Engineer: An aspartate on a strand, a charged residue among leucines and phenylalanines, marks this site on an ABC transporter domain-containing protein from Actinomycetota.

The target is: MTPLIRLTGVRKTLKGQEEPRTILDGVHLTVHSGDSIAILGRSGSGKSTLLSVIGLFDRPDSGEYLLGERDITRVPERKAAALRSAEFGFVFQRFFLLKHLSAAQNVAMALVNGQGWLPRRKRRAQVLAALDRVGIAHLAKHKPPRLSGGEQQRVAIARALVREPRILLADEPTGALDTETGNLVVEVLRSTTDQGCGLVLVTHDRDHAAKMGRVLTLSDGLLHPTAGRVVV

The starting nanobody is: EVQLVESGGGLVQPGGSLTLSCAASGSIFIPYYMAWYRQAPGKKRELVAGILFDGITEYMDSVKGRFTISRDNAKNSVYLQMNSLRAEDTAVYYCAAIHLLGGNKYYWGQGTLVTVSS

In silico complex, binder last:
């Protein structure tokens, strides 16, 4: 099958008043339907830069980026914004939940655009189904201050999933969580691939990375297979 | 990396309106969560409003319906439209930015003073 995304020879240089630094120096990455991929790396290795390129927040300086068969390397921002909304889900270390809205209302905000012809009942059902996928439909009416960090992250995952993205990008999603809660959140993330979504997880936690189908390390501007431990 | 400069503060009567602006420079703007915070004398700095890259907004309870946050990604700018101002809105207002994919580091502007007084 055609990959969901493919990066080929992707380069990115940090620009500024200091001397230029190459952050990505020929990155190759292929993500297929149902893949779960962990990207390890030390602070400053370029993980954020790589996720910014994958998430269409930034363009590569050179190389190629395909979404399916479509070359999206140099799409204008208007098109990039549409692709981010339609094709990607994002899970951040910070939850970015709206404290004044219930869990269900937070998830529903991801549907604000483009769902106006659906009956209100169908939009509500879609939201509850997303919360059910992450195991917190019973907390649908609770607001974030009444939720644990793990529950808040599950709401954020449901929000990322509700538009049924092809790719889920998670950036240090357990960094604010204790070990036990973090393990449960990683299992929820891993399970999202059961329906064909591709998962790219950026983390420094080797135990969480080991739960993914592939583990890569970003160092010296390149992605390498991580030696010694591949969990399939 | 990102530098933030606020403007638009001033003296206004109760019931009046102001628009605060925040210009961002030095970095790509879109991956930042942008927010306005305020700090009254003797009080802790508090979140007033925030906006994600995709237009999702949040507001503190006391400003809902009166304040509107917006962003213009082409101009690297964030705005706070403040209507129906009250004396308790008097504070120094700070623009803040948090890179969504770069950890928890906050970038702050220098602040702009809003005084609501007869």
């Amino acid at each position: 099958m055609t990959p969901l995304i493919r990066l080929t020879g992707v380069r990115k240089t940090l620009k500024g008043q200091e001397e230029p630094r190459t952050i990505l120096d020929g990155v190759h990455l292929t993500v297929h339907s149902g893949d779960s991929i962990a990207i390890l790396g030390r602070s400053g290795s370029g993980k954020s830069t790589l996720l910014s390129v994958i998430g269409l927040f930034d363009r590569p300086d050179s190389g190629e980026y395909l979404l399916g068969e479509r070359d999206i390397t140099r799409v204008p921002e208007r098109k990039a914004a549409a692709l981010r909304s339609a094709e990607f889900g994002f899970v951040f270390q910070r939850f970015f939940l709206l404290k004044h809205l219930s869990a269900a209302q937070n998830v529903a905000m991801a549907l604000v655009n483009g769902q106006g012809w659906l009956p209100r009942r169908k939009r509500r059902a879609q939201v509850l189904a997303a919360l059910d996928r992450v195991g917190i439909a019973h907390l649908a009416k609770h607001k974030p201050p009444r939720l644990s960090g793990g529950e808040q992250q599950r709401v954020a995952i449901a929000r990322a999933l509700v538009r049924e993205p092809r790719i889920l990008l998670a950036d240090e999603p357990t960094g604010a969580l204790d070990t036990e809660t973090g393990n449960l959140v990683v299992e929820v993330l891993r399970s999202t691939t059961d329906q064909g979504c591709g998962l790219v997880l950026v983390t420094h936690d080797r135990d969480h990375a080991a739960k993914m189908g592939r583990v890569l390390t970003l160092s010296d501007g390149l992605l390498h297979p991580t030696a010694g431990r591949v969990v399939v | 990396e990102v530098q933030l400069v606020e403007s638009g503060g001033g003296l206004v009567q109760p019931g009046g309106s102001l628009t605060l602006s925040c210009a961002a420079s030095g970095s790509i703007f879109i991956p930042y969560y942008m927010a306005w915070y305020r700090q009254a004398p003797g009080k802790k700095r508090e979140l007033v409003a925030g906006i994600l890259f995709d237009g999702i907004t949040e507001y503190m309870d006391s400003v809902k319906g009166r304040f509107t946050i917006s962003r213009d990604n082409a101009k690297n700018s964030v705005y706070l439209q403040m209507n129906s101002l009250r004396a308790e809105d008097t504070a120094v207002y700070y623009c803040a930015a948090i890179h969504l994919l770069g950890g928890n580091k906050y970038y702050w502007g220098q602040g702009t003073l809003v005084t609501v007084s007869s």

Analyst: Every structure and every change in binding here comes from prediction, not measurement. Numbering runs sequentially along each chain, with no antibody scheme. The starting binder has no reliable pose on the target.

Engineer: The first variant changes binder Tyr33 to Val in CDR1, with Leu101 to Gln and Asn104 to Tyr in CDR3. Suppose I say this impairs recognition. True?

Analyst: True, predicted recognition is impaired, and the start remains the baseline. Neither design settles into a reliable pose, so contacts cannot explain why.

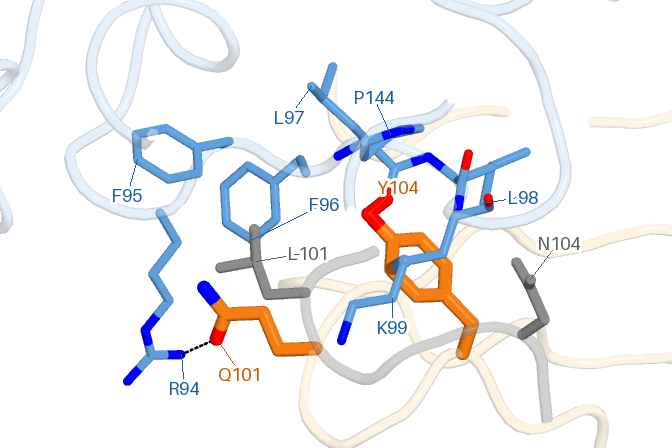
Leu101 to Gln and Asn104 to Tyr near target Arg94, Phe96 and Leu98, with the old binder laid onto the new pose, old side chains gray, new ones orange and target residues blue. Dashes in these pictures mark polar contacts in a single prediction; the text counts only contacts that most of the models share.

Engineer: Is Ile30 to Ser in CDR1, with Leu100 to Met in CDR3, deleterious to binding?

Analyst: No, it is predicted to be highly advantageous, and this becomes the baseline. A defined pose appears, with Met100 against target Phe92 and Phe96, and Ser30 grazing target Phe57. Flexible methionine may fit those rings better than branched leucine, though neither edit is isolated.

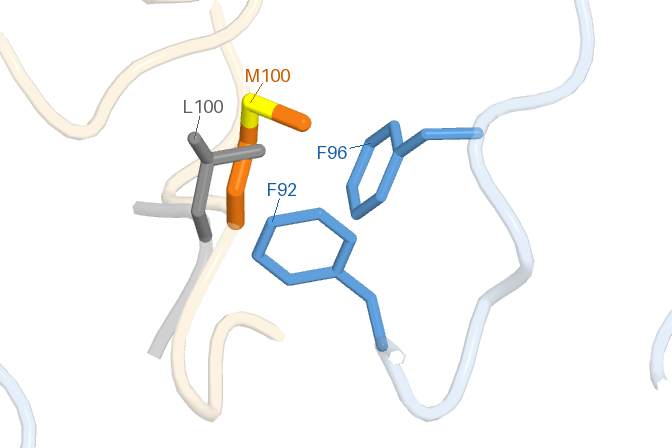
Leu100 to Met beside target Phe92 and Phe96.

Engineer: Binder Leu101 rests against target Leu51, Ser52, Phe57, Phe92 and Asp171, and the Gly102 backbone hydrogen-bonds to that aspartate. Would Leu101 to Tyr with Gly102 to Asn hurt the binder's grip?

Analyst: Yes, predicted binding weakens greatly, and the pose becomes uncertain. Added bulk or the loss of glycine's flexibility could be responsible.

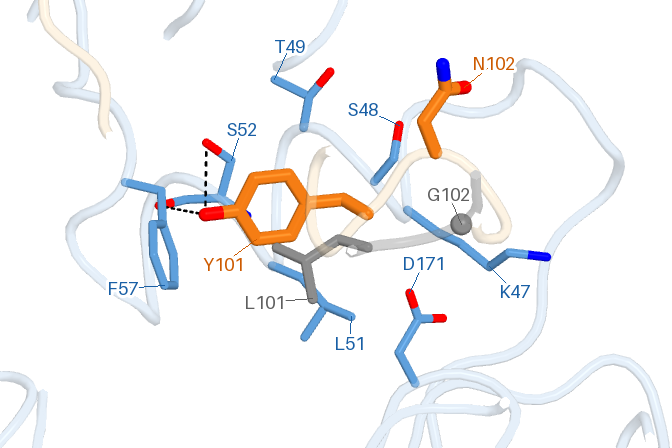
Leu101 to Tyr and Gly102 to Asn near target Leu51, Ser52, Phe57 and Asp171.

Engineer: In CDR2, Leu52 leans on target Leu98. Would Leu52 to Gly, with Leu101 to Phe in that pocket by target Asp171, hurt how the binder sticks?

Analyst: Yes, it's predicted to hurt. Phe101 adds target Ser48 and Phe90, and binder Tyr106 hydrogen-bonds to target Arg94. But Gly52 holds no steady contact, and binder Glu58 loses its hydrogen bonds to the target backbone at Lys99 and His100. Those losses may outweigh the gains.

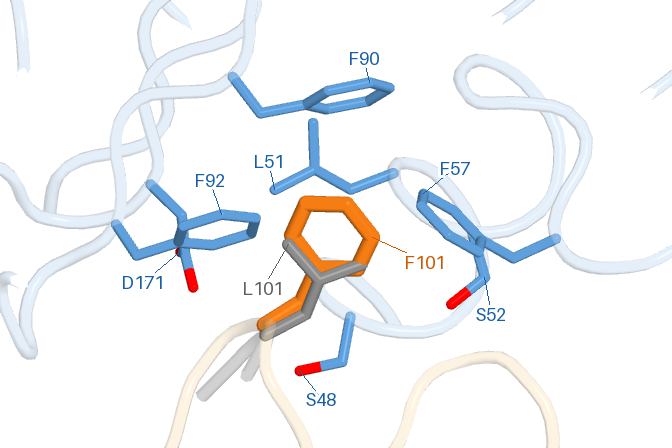
Leu101 to Phe among target Ser48, Phe57, Phe90, Phe92 and Asp171.

Engineer: Ile28 in CDR1 has no lasting target contact. Is it true that Ile28 to Thr would impair recognition?

Analyst: Not true; predicted recognition stays about steady, and the baseline stands. Thr28 only brushes target Phe57 and Asp58, probably too lightly to matter.

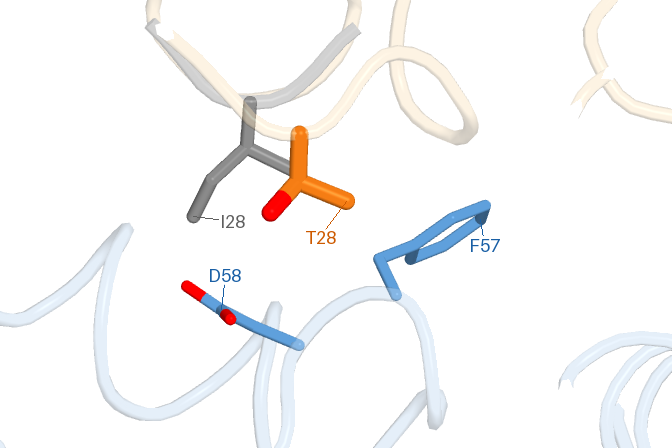
Ile28 to Thr beside target Phe57 and Asp58.

Engineer: Thr57 in CDR2 grazes target Leu98, and binder Asn104 grazes target Arg94. Is combining Ile28 to Thr, Thr57 to Tyr and Asn104 to Asp deleterious?

Analyst: No, it is computed to be advantageous, and all three enter the baseline. Tyr57 lies against target Met109, while binder Ile56 and Glu58 gain packing with target Leu98 and His100 respectively. Thr28 brushes target Phe57, and Asp104 brushes target Arg94. Fuller CDR2 packing or charge attraction may help, but their shares are unknown.

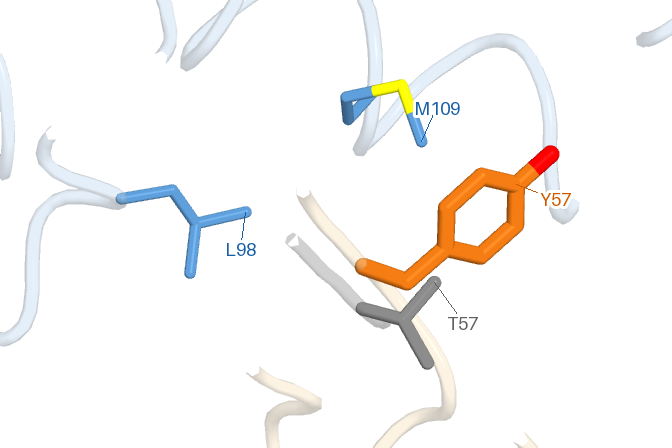
Thr57 to Tyr beside target Leu98 and Met109.

Engineer: Binder Ser30 lightly meets target Phe57, Glu77 and Arg84, and Gly55 in CDR2 just reaches target Asn113. Would Ser30 to Phe with Gly55 to Ala hurt the grip?

Analyst: Yes, modelled binding weakens sharply, leaving no dependable pose. Either larger side chain might crowd its neighbours.

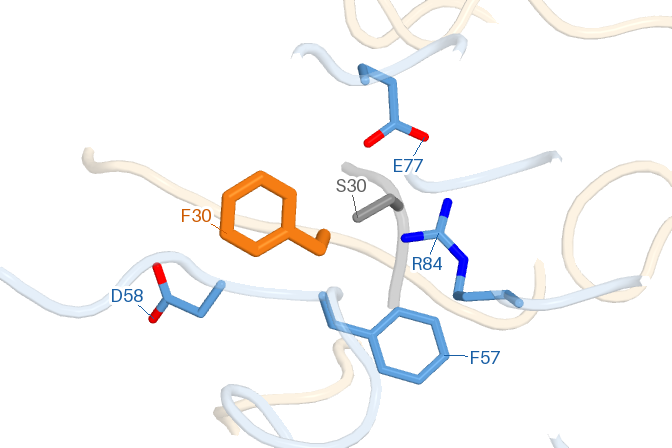
Ser30 to Phe near target Phe57, Asp58, Glu77 and Arg84, with the variant laid onto the earlier pose.

Engineer: The Asp54 backbone in CDR2 hydrogen-bonds to target Asn113, and binder Met100 sits on target Phe92 and Phe96. Would Asp54 to Leu with Met100 to Trp hurt how it sticks?

Analyst: Yes, it's predicted to hurt badly, and the binder cannot be placed with confidence. Tryptophan may be too large there, though the leucine could also contribute.

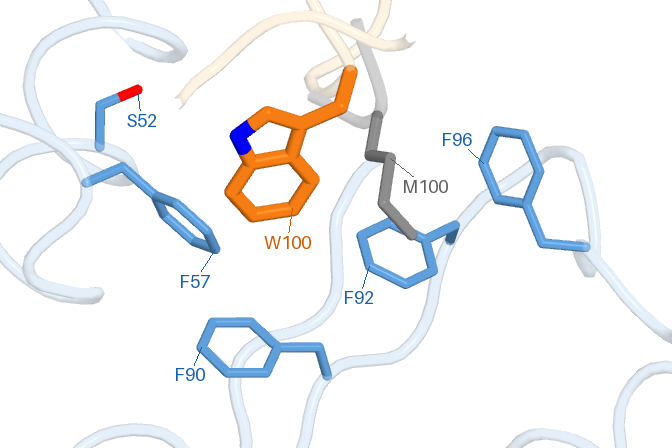
Met100 to Trp among target Phe57, Phe90, Phe92 and Phe96.

Engineer: Binder Tyr33 lies against target Phe96, Tyr59 in CDR2 skims target His100, and Leu101 occupies its pocket. Tyr33 to Gly, Tyr59 to Leu and Leu101 to Tyr would impair recognition. True?

Analyst: True, predicted recognition is severely impaired, with no trustworthy pose. Stripping a ring from target Phe96 and crowding the pocket are both plausible causes.

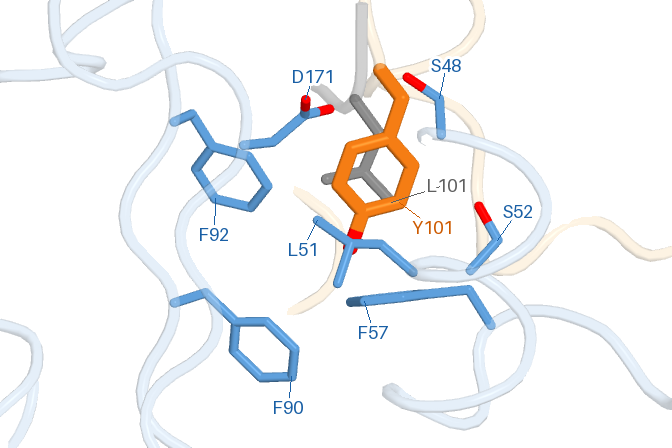
Leu101 to Tyr among target Leu51, Phe57, Phe92 and Asp171.

Engineer: Is binder Met100 to Phe alone, at the contact with target Phe92 and Phe96, deleterious?

Analyst: Yes, strongly deleterious in the prediction. Phe100 keeps both partners and adds target Phe57. However, binder Leu52 leaves target Leu98, binder Phe53 leaves target Phe92, and binder Asp54 loses its bond to target Asn113. A rigid ring seems to fit at CDR2's expense.

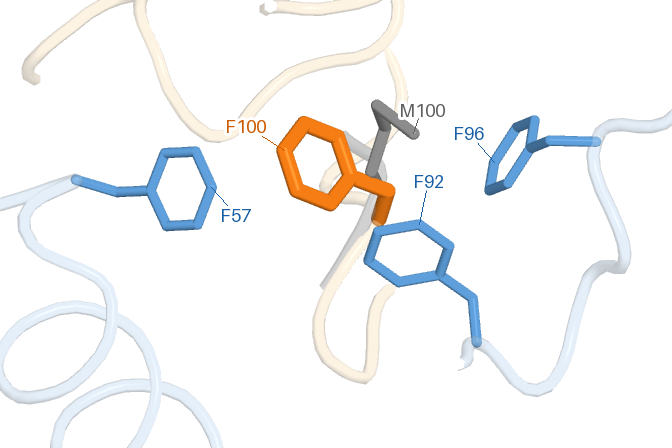
Met100 to Phe beside target Phe57, Phe92 and Phe96.

Engineer: Glu58 in CDR2 contacts target Leu98 and His100 and bonds to the target backbone at Lys99 and His100. Gly103 in CDR3 skims target Arg94. Would Glu58 to Phe and Gly103 to Glu, with Met100 to Trp at the phenylalanines, hurt the grip?

Analyst: Yes, binding is expected to weaken greatly, and no clear pose remains. A phenylalanine side chain cannot make glutamate's hydrogen bonds, and tryptophan may again crowd the site, but the causes are entangled.

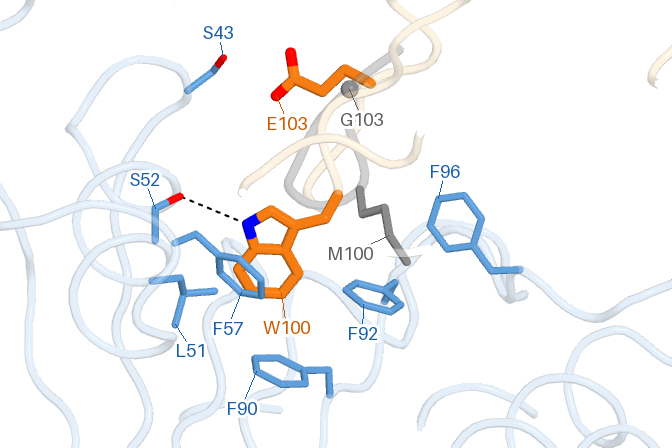
Met100 to Trp and Gly103 to Glu near target Ser43, Phe57, Phe92 and Phe96.

Engineer: Would binder Ser30 to Asp, near target Phe57, Glu77 and Arg84, with Leu52 to Met, on target Leu98, hurt how it sticks?

Analyst: Yes, it's predicted to hurt a great deal. Asp30 might be repelled by target Glu77, but without a reliable pose that is conjecture.

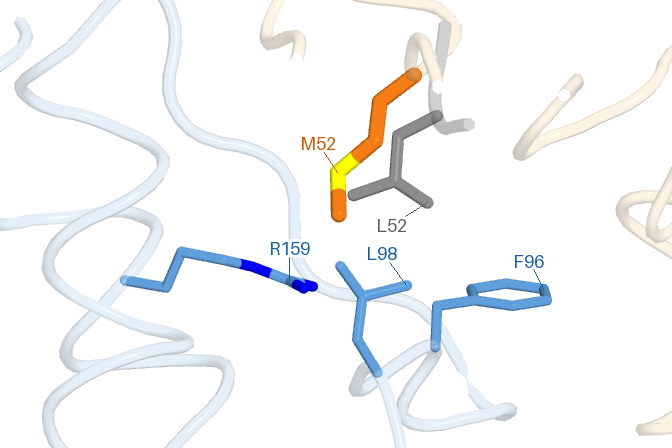
Leu52 to Met near target Phe96, Leu98 and Arg159.

Engineer: Binder Leu101 to Tyr by itself, in the pocket by target Asp171, would impair recognition. True?

Analyst: True, predicted recognition is greatly impaired. Tyr101 keeps leucine's partners and adds packing and a backbone hydrogen bond with target Ser48. Yet binder Leu52 slips from target Leu98 to Phe96, and binder Glu58 loses its bonds to the target backbone. The Phe101 variant loses those bonds too, suggesting that a ring here displaces CDR2.

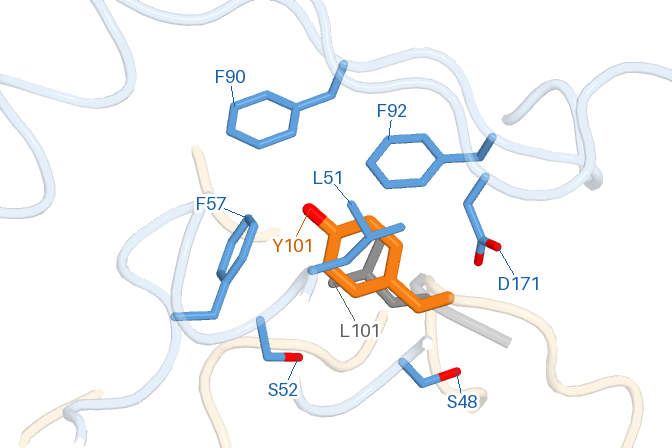
Leu101 to Tyr beside target Ser48, Leu51, Ser52 and Asp171.

Engineer: Ile98 in CDR3 rests on target Arg94 and Phe96. Is Ile98 to Gln deleterious?

Analyst: Yes, it is modelled as deleterious. Gln98 keeps target Phe96 but loses Arg94. A polar amide probably suits the ring and arginine's hydrocarbon stem less well than isoleucine does.

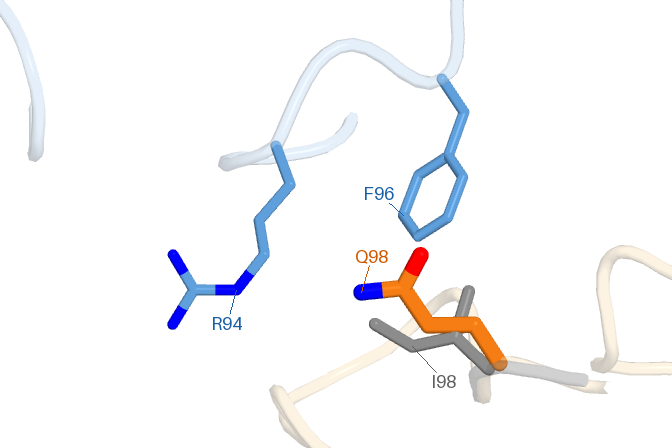
Ile98 to Gln beside target Arg94 and Phe96.

Engineer: Phe53 in CDR2 nestles among target Phe57, Arg84, Phe90 and Phe92, while Leu52 meets target Leu98. Would Leu52 to Val with Phe53 to Ile hurt the grip?

Analyst: Yes, predicted binding weakens. Ile53 retains only target Phe57 and Phe90, and Val52 just brushes target Phe96 and Leu98. Binder Asp54 trades its bond to target Asn113 for contact with Ala81 and a salt bridge with Arg84, but nears the target's like-charged Glu77. The smaller side chains likely fill this surface less well.

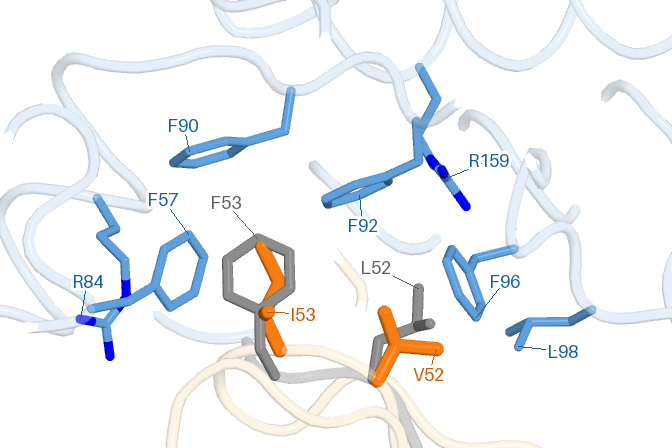
Phe53 to Ile and Leu52 to Val near target Phe57, Arg84, Phe90, Phe92 and Leu98.

Engineer: Binder Ser30 still grazes target Phe57, Glu77 and Arg84, and Leu101 still fills its pocket. Would Ser30 to Ile with Leu101 to Gly hurt how it sticks?

Analyst: No, it's predicted to help, actually, and both join the baseline. The pose shifts. Ile30 lies against target Phe57, their backbones hydrogen-bonded, and the Gly101 backbone bonds to target Asp171. Binder Thr28 bonds to target Lys12 and Asp58, and binder Phe29 meets that Asp58. Binder Pro31, Leu52 and Asp54 lose their contacts with target Phe57, Leu98 and Asn113 respectively. Together the edits may let CDR1 seat more closely.

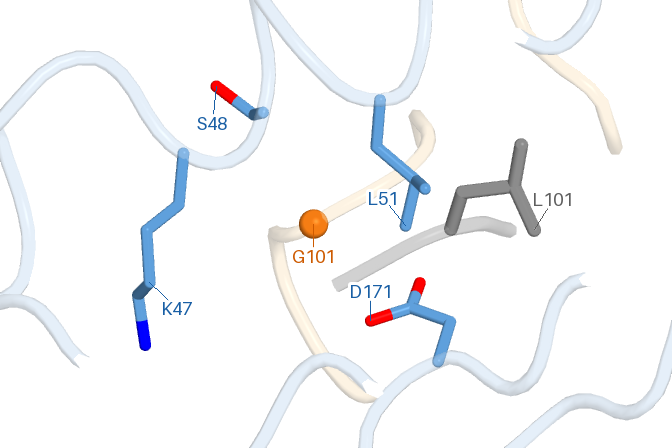
Leu101 to Gly near target Lys47, Ser48, Leu51 and Asp171, with the old binder laid onto the new pose.

Engineer: Phe29 in CDR1 now presses on target Ser52 and Asp58. Phe29 to Ala would impair recognition. True?

Analyst: Not true; predicted recognition improves greatly, making this the baseline. Ala29 keeps target Asp58, and the binder's Met100 backbone gains a hydrogen bond to target Ser48. Removing a bulky ring from a polar patch probably lets CDR3 settle in.

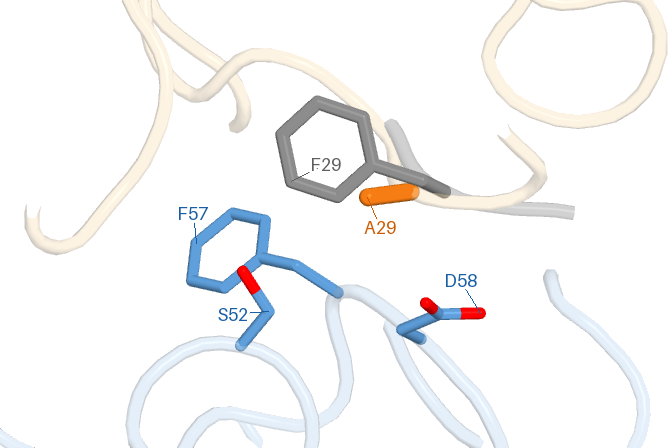
Phe29 to Ala beside target Ser52, Phe57 and Asp58.

Engineer: Which design ranks best overall?

Analyst: That one, far above the start and with a confidently predicted interface. It differs from the start by Thr28, Ala29, Tyr57, Met100, Gly101 and Asp104, with position 30 back to isoleucine.

Its sequence is: EVQLVESGGGLVQPGGSLTLSCAASGSTAIPYYMAWYRQAPGKKRELVAGILFDGIYEYMDSVKGRFTISRDNAKNSVYLQMNSLRAEDTAVYYCAAIHMGGGDKYYWGQGTLVTVSS

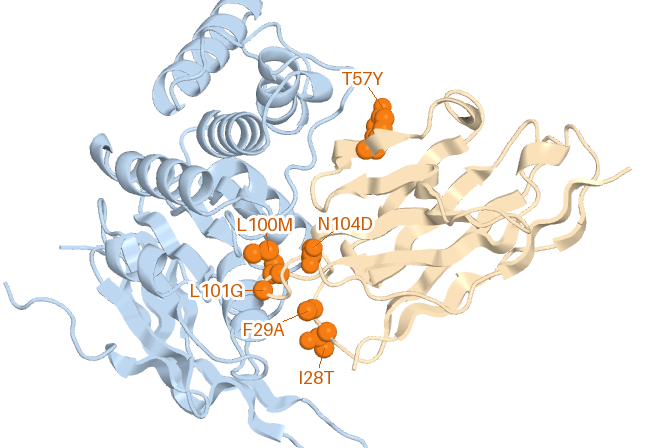
The whole final complex, with the target pale blue, the binder pale orange and side chains that differ from the start as orange spheres.

Engineer: So what does this target want from a binder?

Analyst: The predictions favor hydrophobic cover for target Phe57, Phe90, Phe92 and Phe96. On the binder, that means flexible Met100, aromatic Tyr32, Tyr33 and Phe53, and aliphatic Ile30 and Leu52, with isoleucine preferred over glutamine at 98.

Around that core they favor hydrogen bonds: binder Thr28 to target Lys12 and Asp58, framework Asn73 to target Glu77, Asp104 to target Gln93, and Tyr106 to target Arg94. Small residues at binder 29 and 101 appear to let the CDR3 backbone reach target Ser48 and Asp171.

They disfavor rings at binder 29, 100 and 101, where extra local contact comes with losses elsewhere in the interface.